# Shaping a minibinder against a Pseudomonas DUF3077 protein

The target is a DUF3077 domain-containing protein from Pseudomonas, possibly one domain of it. The binder is a helical minibinder of 89 residues.

Target sequence: MNTLSQVFTQPSTFGQTTSGAPLYSVQAGLPLSEVLEQVAINLDNAAVLCAETVDADLQTGRSMNQIIAQLVEASRGLIDAALDGCNHPGHLLDEVL

Starting binder: MSEEFIKFKSSKSFKKYRKLKDQKPDDSKDDAEILEYFIRVMKELRELFEELSKNAPEDTKALIDEILYLIDKIIELLMAILEREKEKQ

The site is mostly helical, covering target stretches L32 to D55 and N65 to C86, plus the N-terminus. It mixes hydrophobic residues with charged ones such as E37, D44 and R76.

All structures are computed, and each mutation's effect is inferred from a model's rating of the interface, not measured. Each step is compared with the parent sequence, the best design so far. Mutations always refer to the binder.

## Helices 4, 3 and 1

Step 1. What does L78->F/R84->F do?

Prediction: The variant ranks worse. Binder F78 rests on target L36, as the leucine does. Binder F84 trades arginine's backbone hydrogen bond and packing at target M1 for contact with target L92, L93 and V96. Binder D31 shifts from target S5 to N2 and T3, and binder E66 loses its salt bridge to target R76. The new hydrophobic contacts apparently fail to compensate, though neither mutation can be blamed alone.

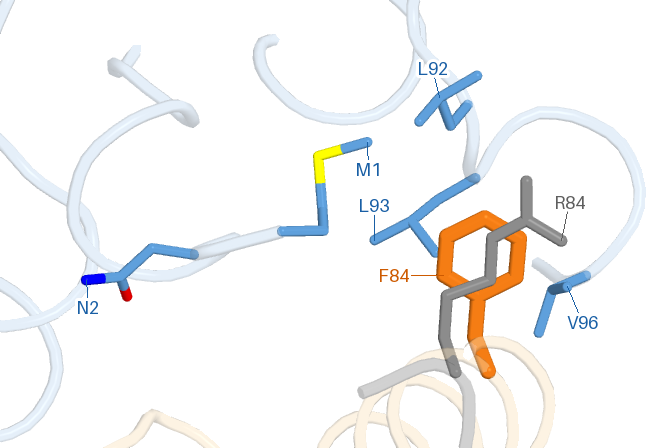
R84->F with target M1, N2, L92, L93 and V96, showing the old side chain in gray, the new in orange and target residues in blue. Here and below, any dashes link polar atoms that lie close in one sampled model; some don't hold up in repeat predictions, and the text doesn't count them.

Step 2. How does L45->G compare?

Prediction: Predicted binding is essentially unchanged, so the parent sequence stays. Glycine gives up the contact with target L43, but binder M42 moves over from target A40 to cover it, and binder R18 pairs with target D44. These adjustments may offset the missing side chain.

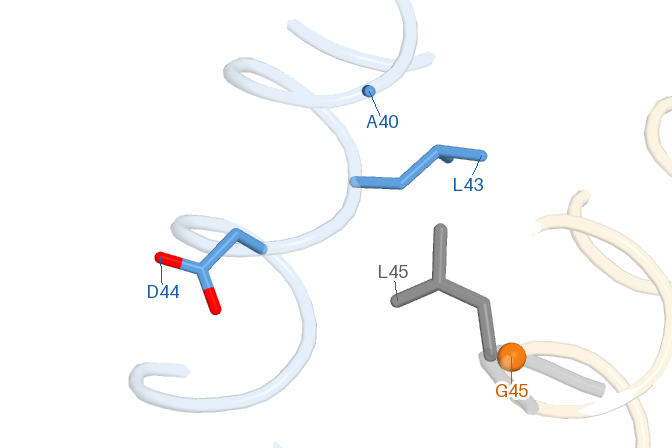
L45->G with target A40, L43 and D44.

Step 3. What follows from F5->L?

Prediction: The design comes out ahead and becomes the parent sequence. In binder helix 1, leucine touches target V48 and E52, just as phenylalanine does. The contacts do not explain the gain, although a smaller, more flexible hydrophobic group may sit more easily on this helix surface.

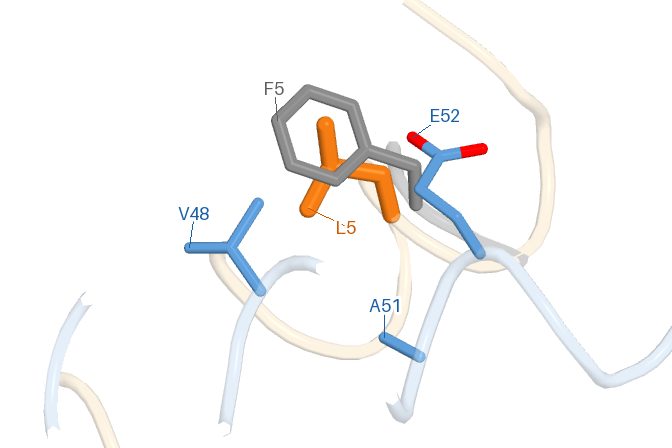
F5->L with target V48, A51 and E52.

Step 4. What about L52->W?

Prediction: This variant is less likely to bind, by the model. In binder helix 3, leucine spans target A47 and A51, while tryptophan reaches only A51. Binder L5 also leaves target V48, and binder S2 loses its hydrogen bond to target E52. Alanines allow close helix packing, and the bulky ring plausibly disturbs it.

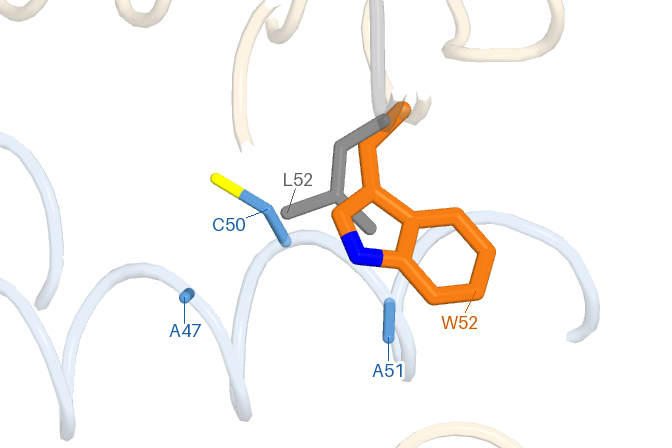
L52->W with target A47, C50 and A51.

Step 5. How does L70->K fare?

Prediction: It ranks worse. In binder helix 4, leucine lies across target S75, R76 and I79, of which lysine retains only R76. Losing hydrophobic cover on I79 and putting a positive charge beside an arginine could both contribute.

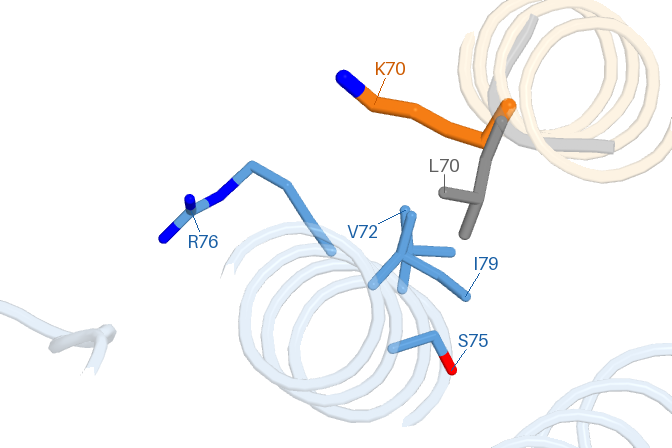
L70->K with target V72, S75, R76 and I79.

## Along helix 3 and its neighbors

Step 6. What happens with L35->Y/F49->V?

Prediction: The variant falls far behind, and the binder docks differently. In the parent sequence, binder L35 meets target L4, and binder F49 covers target L43, A46, A47 and C50. Now the tyrosine hydrogen-bonds to target N65 and the valine touches target I79. Valine is probably too small for the original patch, but either mutation could drive the move.

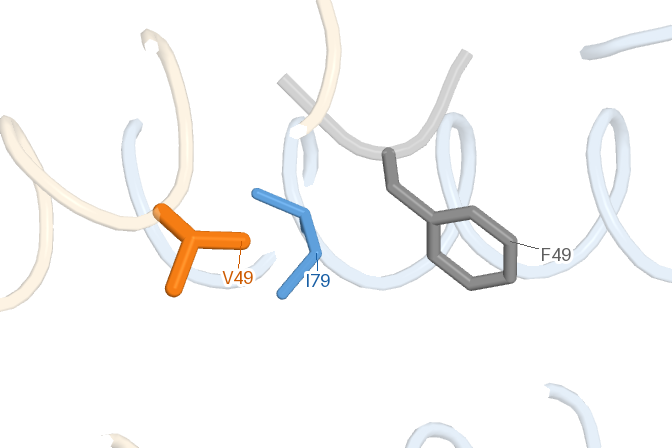
F49->V with target I79, the old binder laid onto the new pose.

Step 7. And L35->M on its own?

Prediction: Predicted binding is reduced. Both side chains contact target L4, so the contacts offer no explanation. Branched leucine may fit there more snugly than the more mobile methionine.

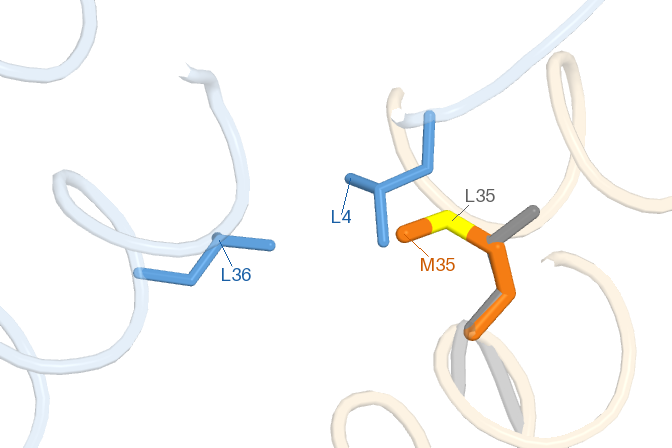
L35->M with target L4 and L36.

Step 8. What is the effect of N55->D?

Prediction: The two designs rank about level, and the mutation is not kept. Either residue only grazes target V54 from the end of binder helix 3, which may be why the added charge matters little.

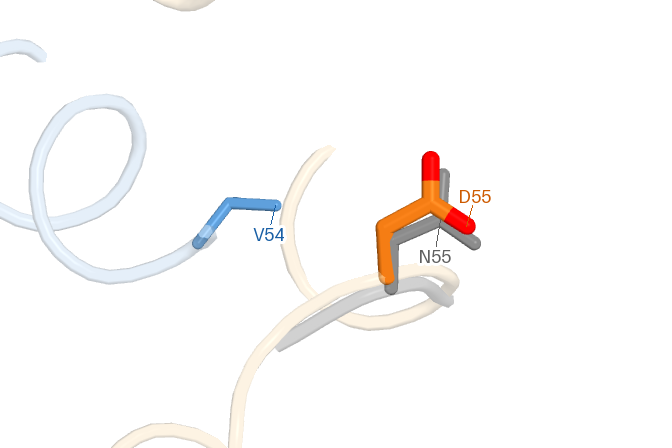
N55->D with target V54.

Step 9. What does F49->V/P57->T do?

Prediction: It ranks far worse, and the model cannot place the binder reliably. The mutations remove the ring covering target L43, A46, A47 and C50, along with the loop proline resting on target T53 and V54. Lost packing and a looser loop are both plausible causes, but there are no trustworthy new contacts to examine.

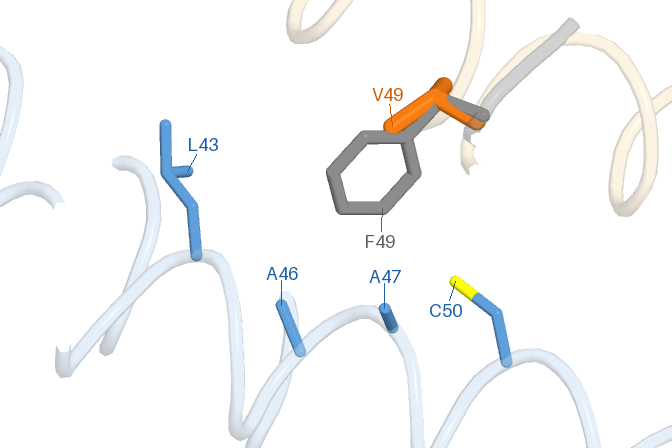
F49->V with target L43, A46, A47 and C50, the variant laid onto the earlier design's pose.

## Around the target's L36, E37 and N-terminus

Step 10. How does L78->M compare?

Prediction: It comes out behind. Methionine keeps leucine's contact with target L36, while binder K24 stops packing against target E37. This small difference hardly accounts for the result. Together with step 1, it suggests that leucine's shape suits this spot.

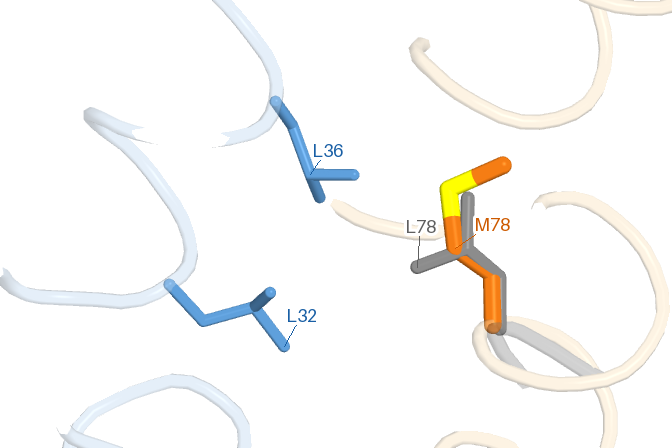
L78->M with target L32 and L36.

Step 11. What follows from F38->L/K73->R?

Prediction: The variant is far inferior by the score and adopts another pose. Binder F38 lies on target L36 and E37, whereas the leucine ends up on target A69 and V72. Binder K73 forms a salt bridge with target D80, but the arginine finds no stable partner. Both mutations preserve chemical class, so shape may matter, though their effects cannot be separated.

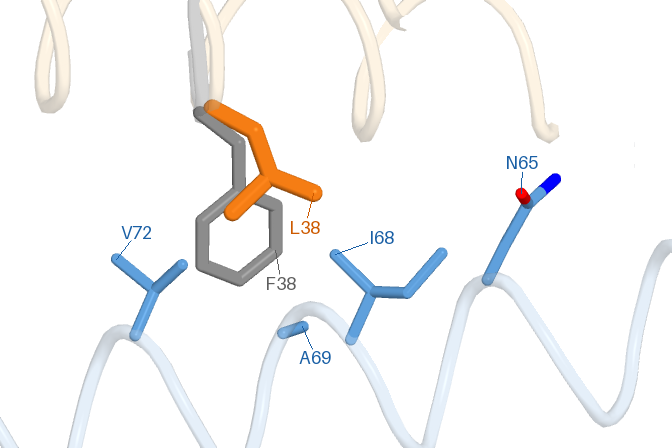
F38->L with target N65, I68, A69 and V72, the old binder laid onto the new pose.

Step 12. What about K24->P/L45->P?

Prediction: Predicted binding is sharply reduced. Neither proline holds on to the target, so binder K24's salt bridge to target E37 and binder L45's contact with target L43 disappear. Binder D31's hydrogen bonds to target S5 go too. Since glycine is tolerated at 45, losing that side chain is an unlikely explanation. A proline distorting helix 3, the change in the loop at 24, or both may be responsible.

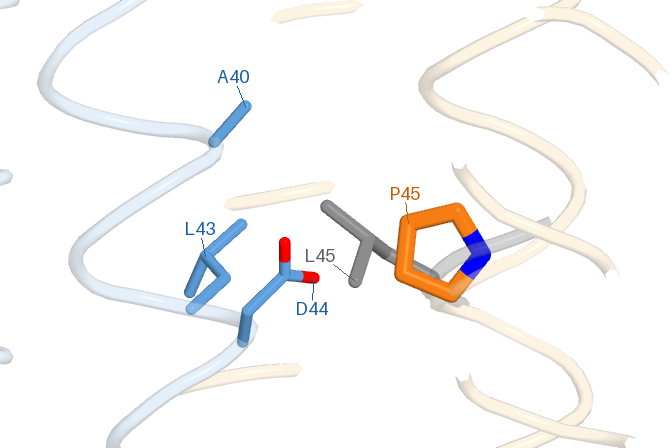
L45->P with target A40, L43 and D44.

Step 13. How does I81->E fare?

Prediction: It ranks about the same, and the parent sequence stays. In binder helix 4, isoleucine touches target T3, while glutamate turns to target C86. Binder D31 again loses its bonds to target S5. This edge seems able to accommodate a charge, and those bonds appear dispensable here.

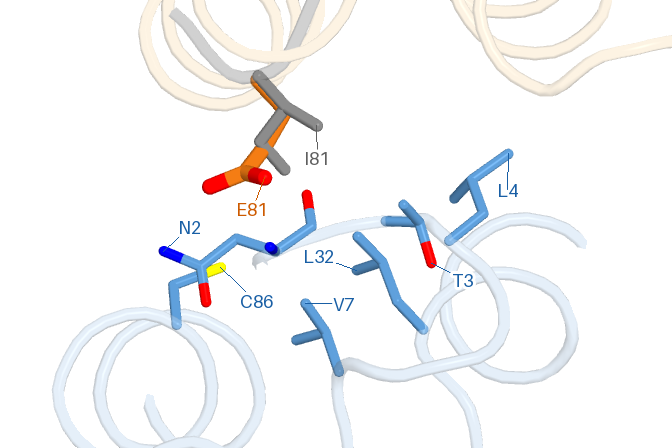
I81->E with target N2, T3, L4, V7, L32 and C86.

## The patch around target L43 and A47

Step 14. What happens with F8->D/F49->M?

Prediction: The variant is less likely to bind, by the model. Binder F8 covers target A47 and A51, but aspartate makes no lasting contact. Methionine at 49 keeps only target A47 from the ring's broad patch. Binder F14 moves onto target A47 and binder K7 pairs with target D55, apparently without making up for the two lost rings.

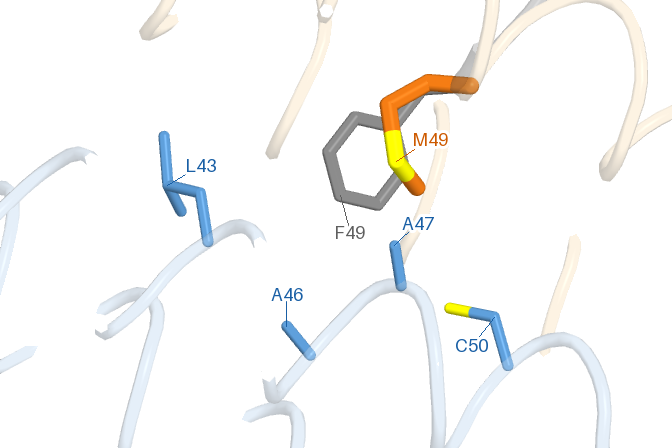
F49->M with target L43, A46, A47 and C50.

Step 15. What is the effect of L45->F?

Prediction: The ranking hardly moves, and the mutation is not carried forward. The ring extends the contact from target L43 to A40 and D44, while binder M42 shifts from target A40 to L43. With glycine, leucine and phenylalanine all ranking alike, side-chain size seems to count for little here.

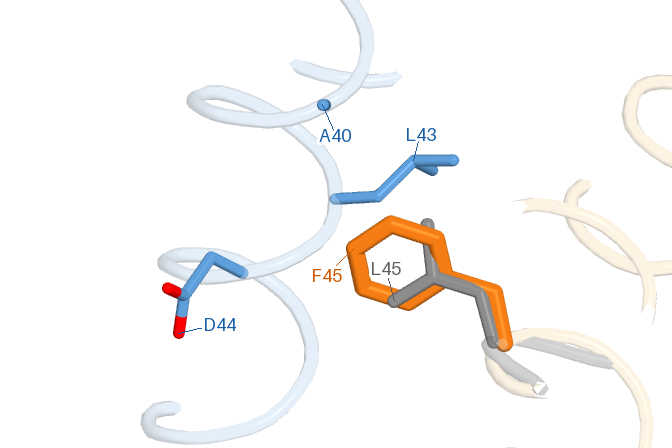
L45->F with target A40, L43 and D44.

## Helix 4 and its surroundings

Step 16. What does F49->E/L70->Y do?

Prediction: It comes out far behind. Glutamate at 49 touches only target A47, abandoning L43, A46 and C50. Tyrosine at 70 keeps target R76 and I79 and exchanges S75 for V72. A charge on the nonpolar patch is the likelier culprit, although the tyrosine is not tested alone.

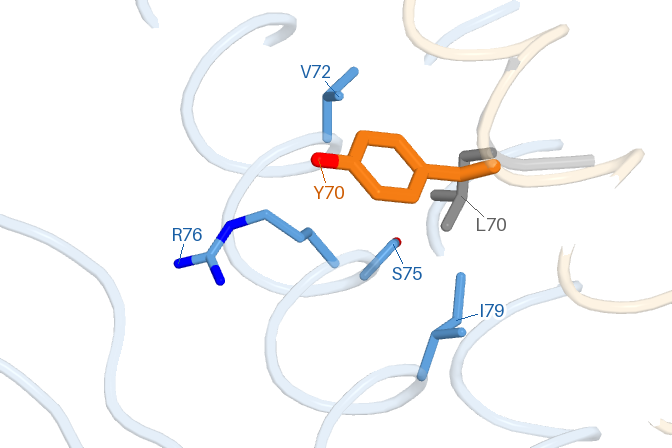
L70->Y with target V72, S75, R76 and I79.

Step 17. What follows from E76->K/R84->Q?

Prediction: The design ranks better and becomes the parent sequence. Binder position 76 has no consistent target contact with either charge. In the preceding design, binder R84 only brushes target N2, whereas glutamine packs against it and hydrogen-bonds to its backbone. The shorter, neutral amide may suit this loop, but an indirect benefit from the charge reversal at 76 cannot be excluded.

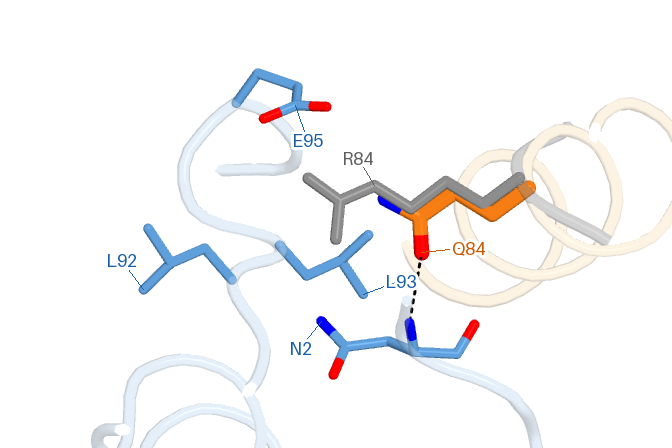
R84->Q with target N2, L92, L93 and E95.

## The resulting design

The best design overall carries F5->L/E76->K/R84->Q. It ranks better than the start, and its interface is predicted with confidence.

Final binder: MSEELIKFKSSKSFKKYRKLKDQKPDDSKDDAEILEYFIRVMKELRELFEELSKNAPEDTKALIDEILYLIDKIIKLLMAILEQEKEKQ

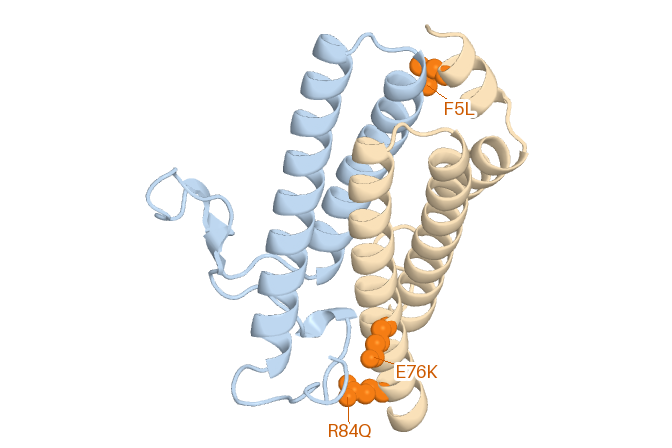
The whole final complex, with the target pale blue, the binder pale orange and side chains that differ from the start as orange spheres.

## What this target wants

The predictions favor a closely fitted hydrophobic face. Binder F49 appears central, covering target L43, A46, A47 and C50. Every variant replacing it ranks lower, though each carries another mutation. The case for keeping binder F8 and F38 likewise rests on paired mutations.

Single mutations favor leucine at binder position 5 against target V48, at 35 against L4, at 52 against A47 and A51, at 70 against I79, and at 78 against L36.

Around this core, the best model pairs binder K21, K24 and K73 with target D44, E37 and D80, respectively. Glutamine at binder 84 is favored together with lysine at 76. Binder positions 45, 55 and 81 tolerate some variation without predicted gain.

The predictions discourage charges on the hydrophobic face, extra bulk at binder 52, methionine in place of the leucines at 35 and 78, and probably proline within helix 3.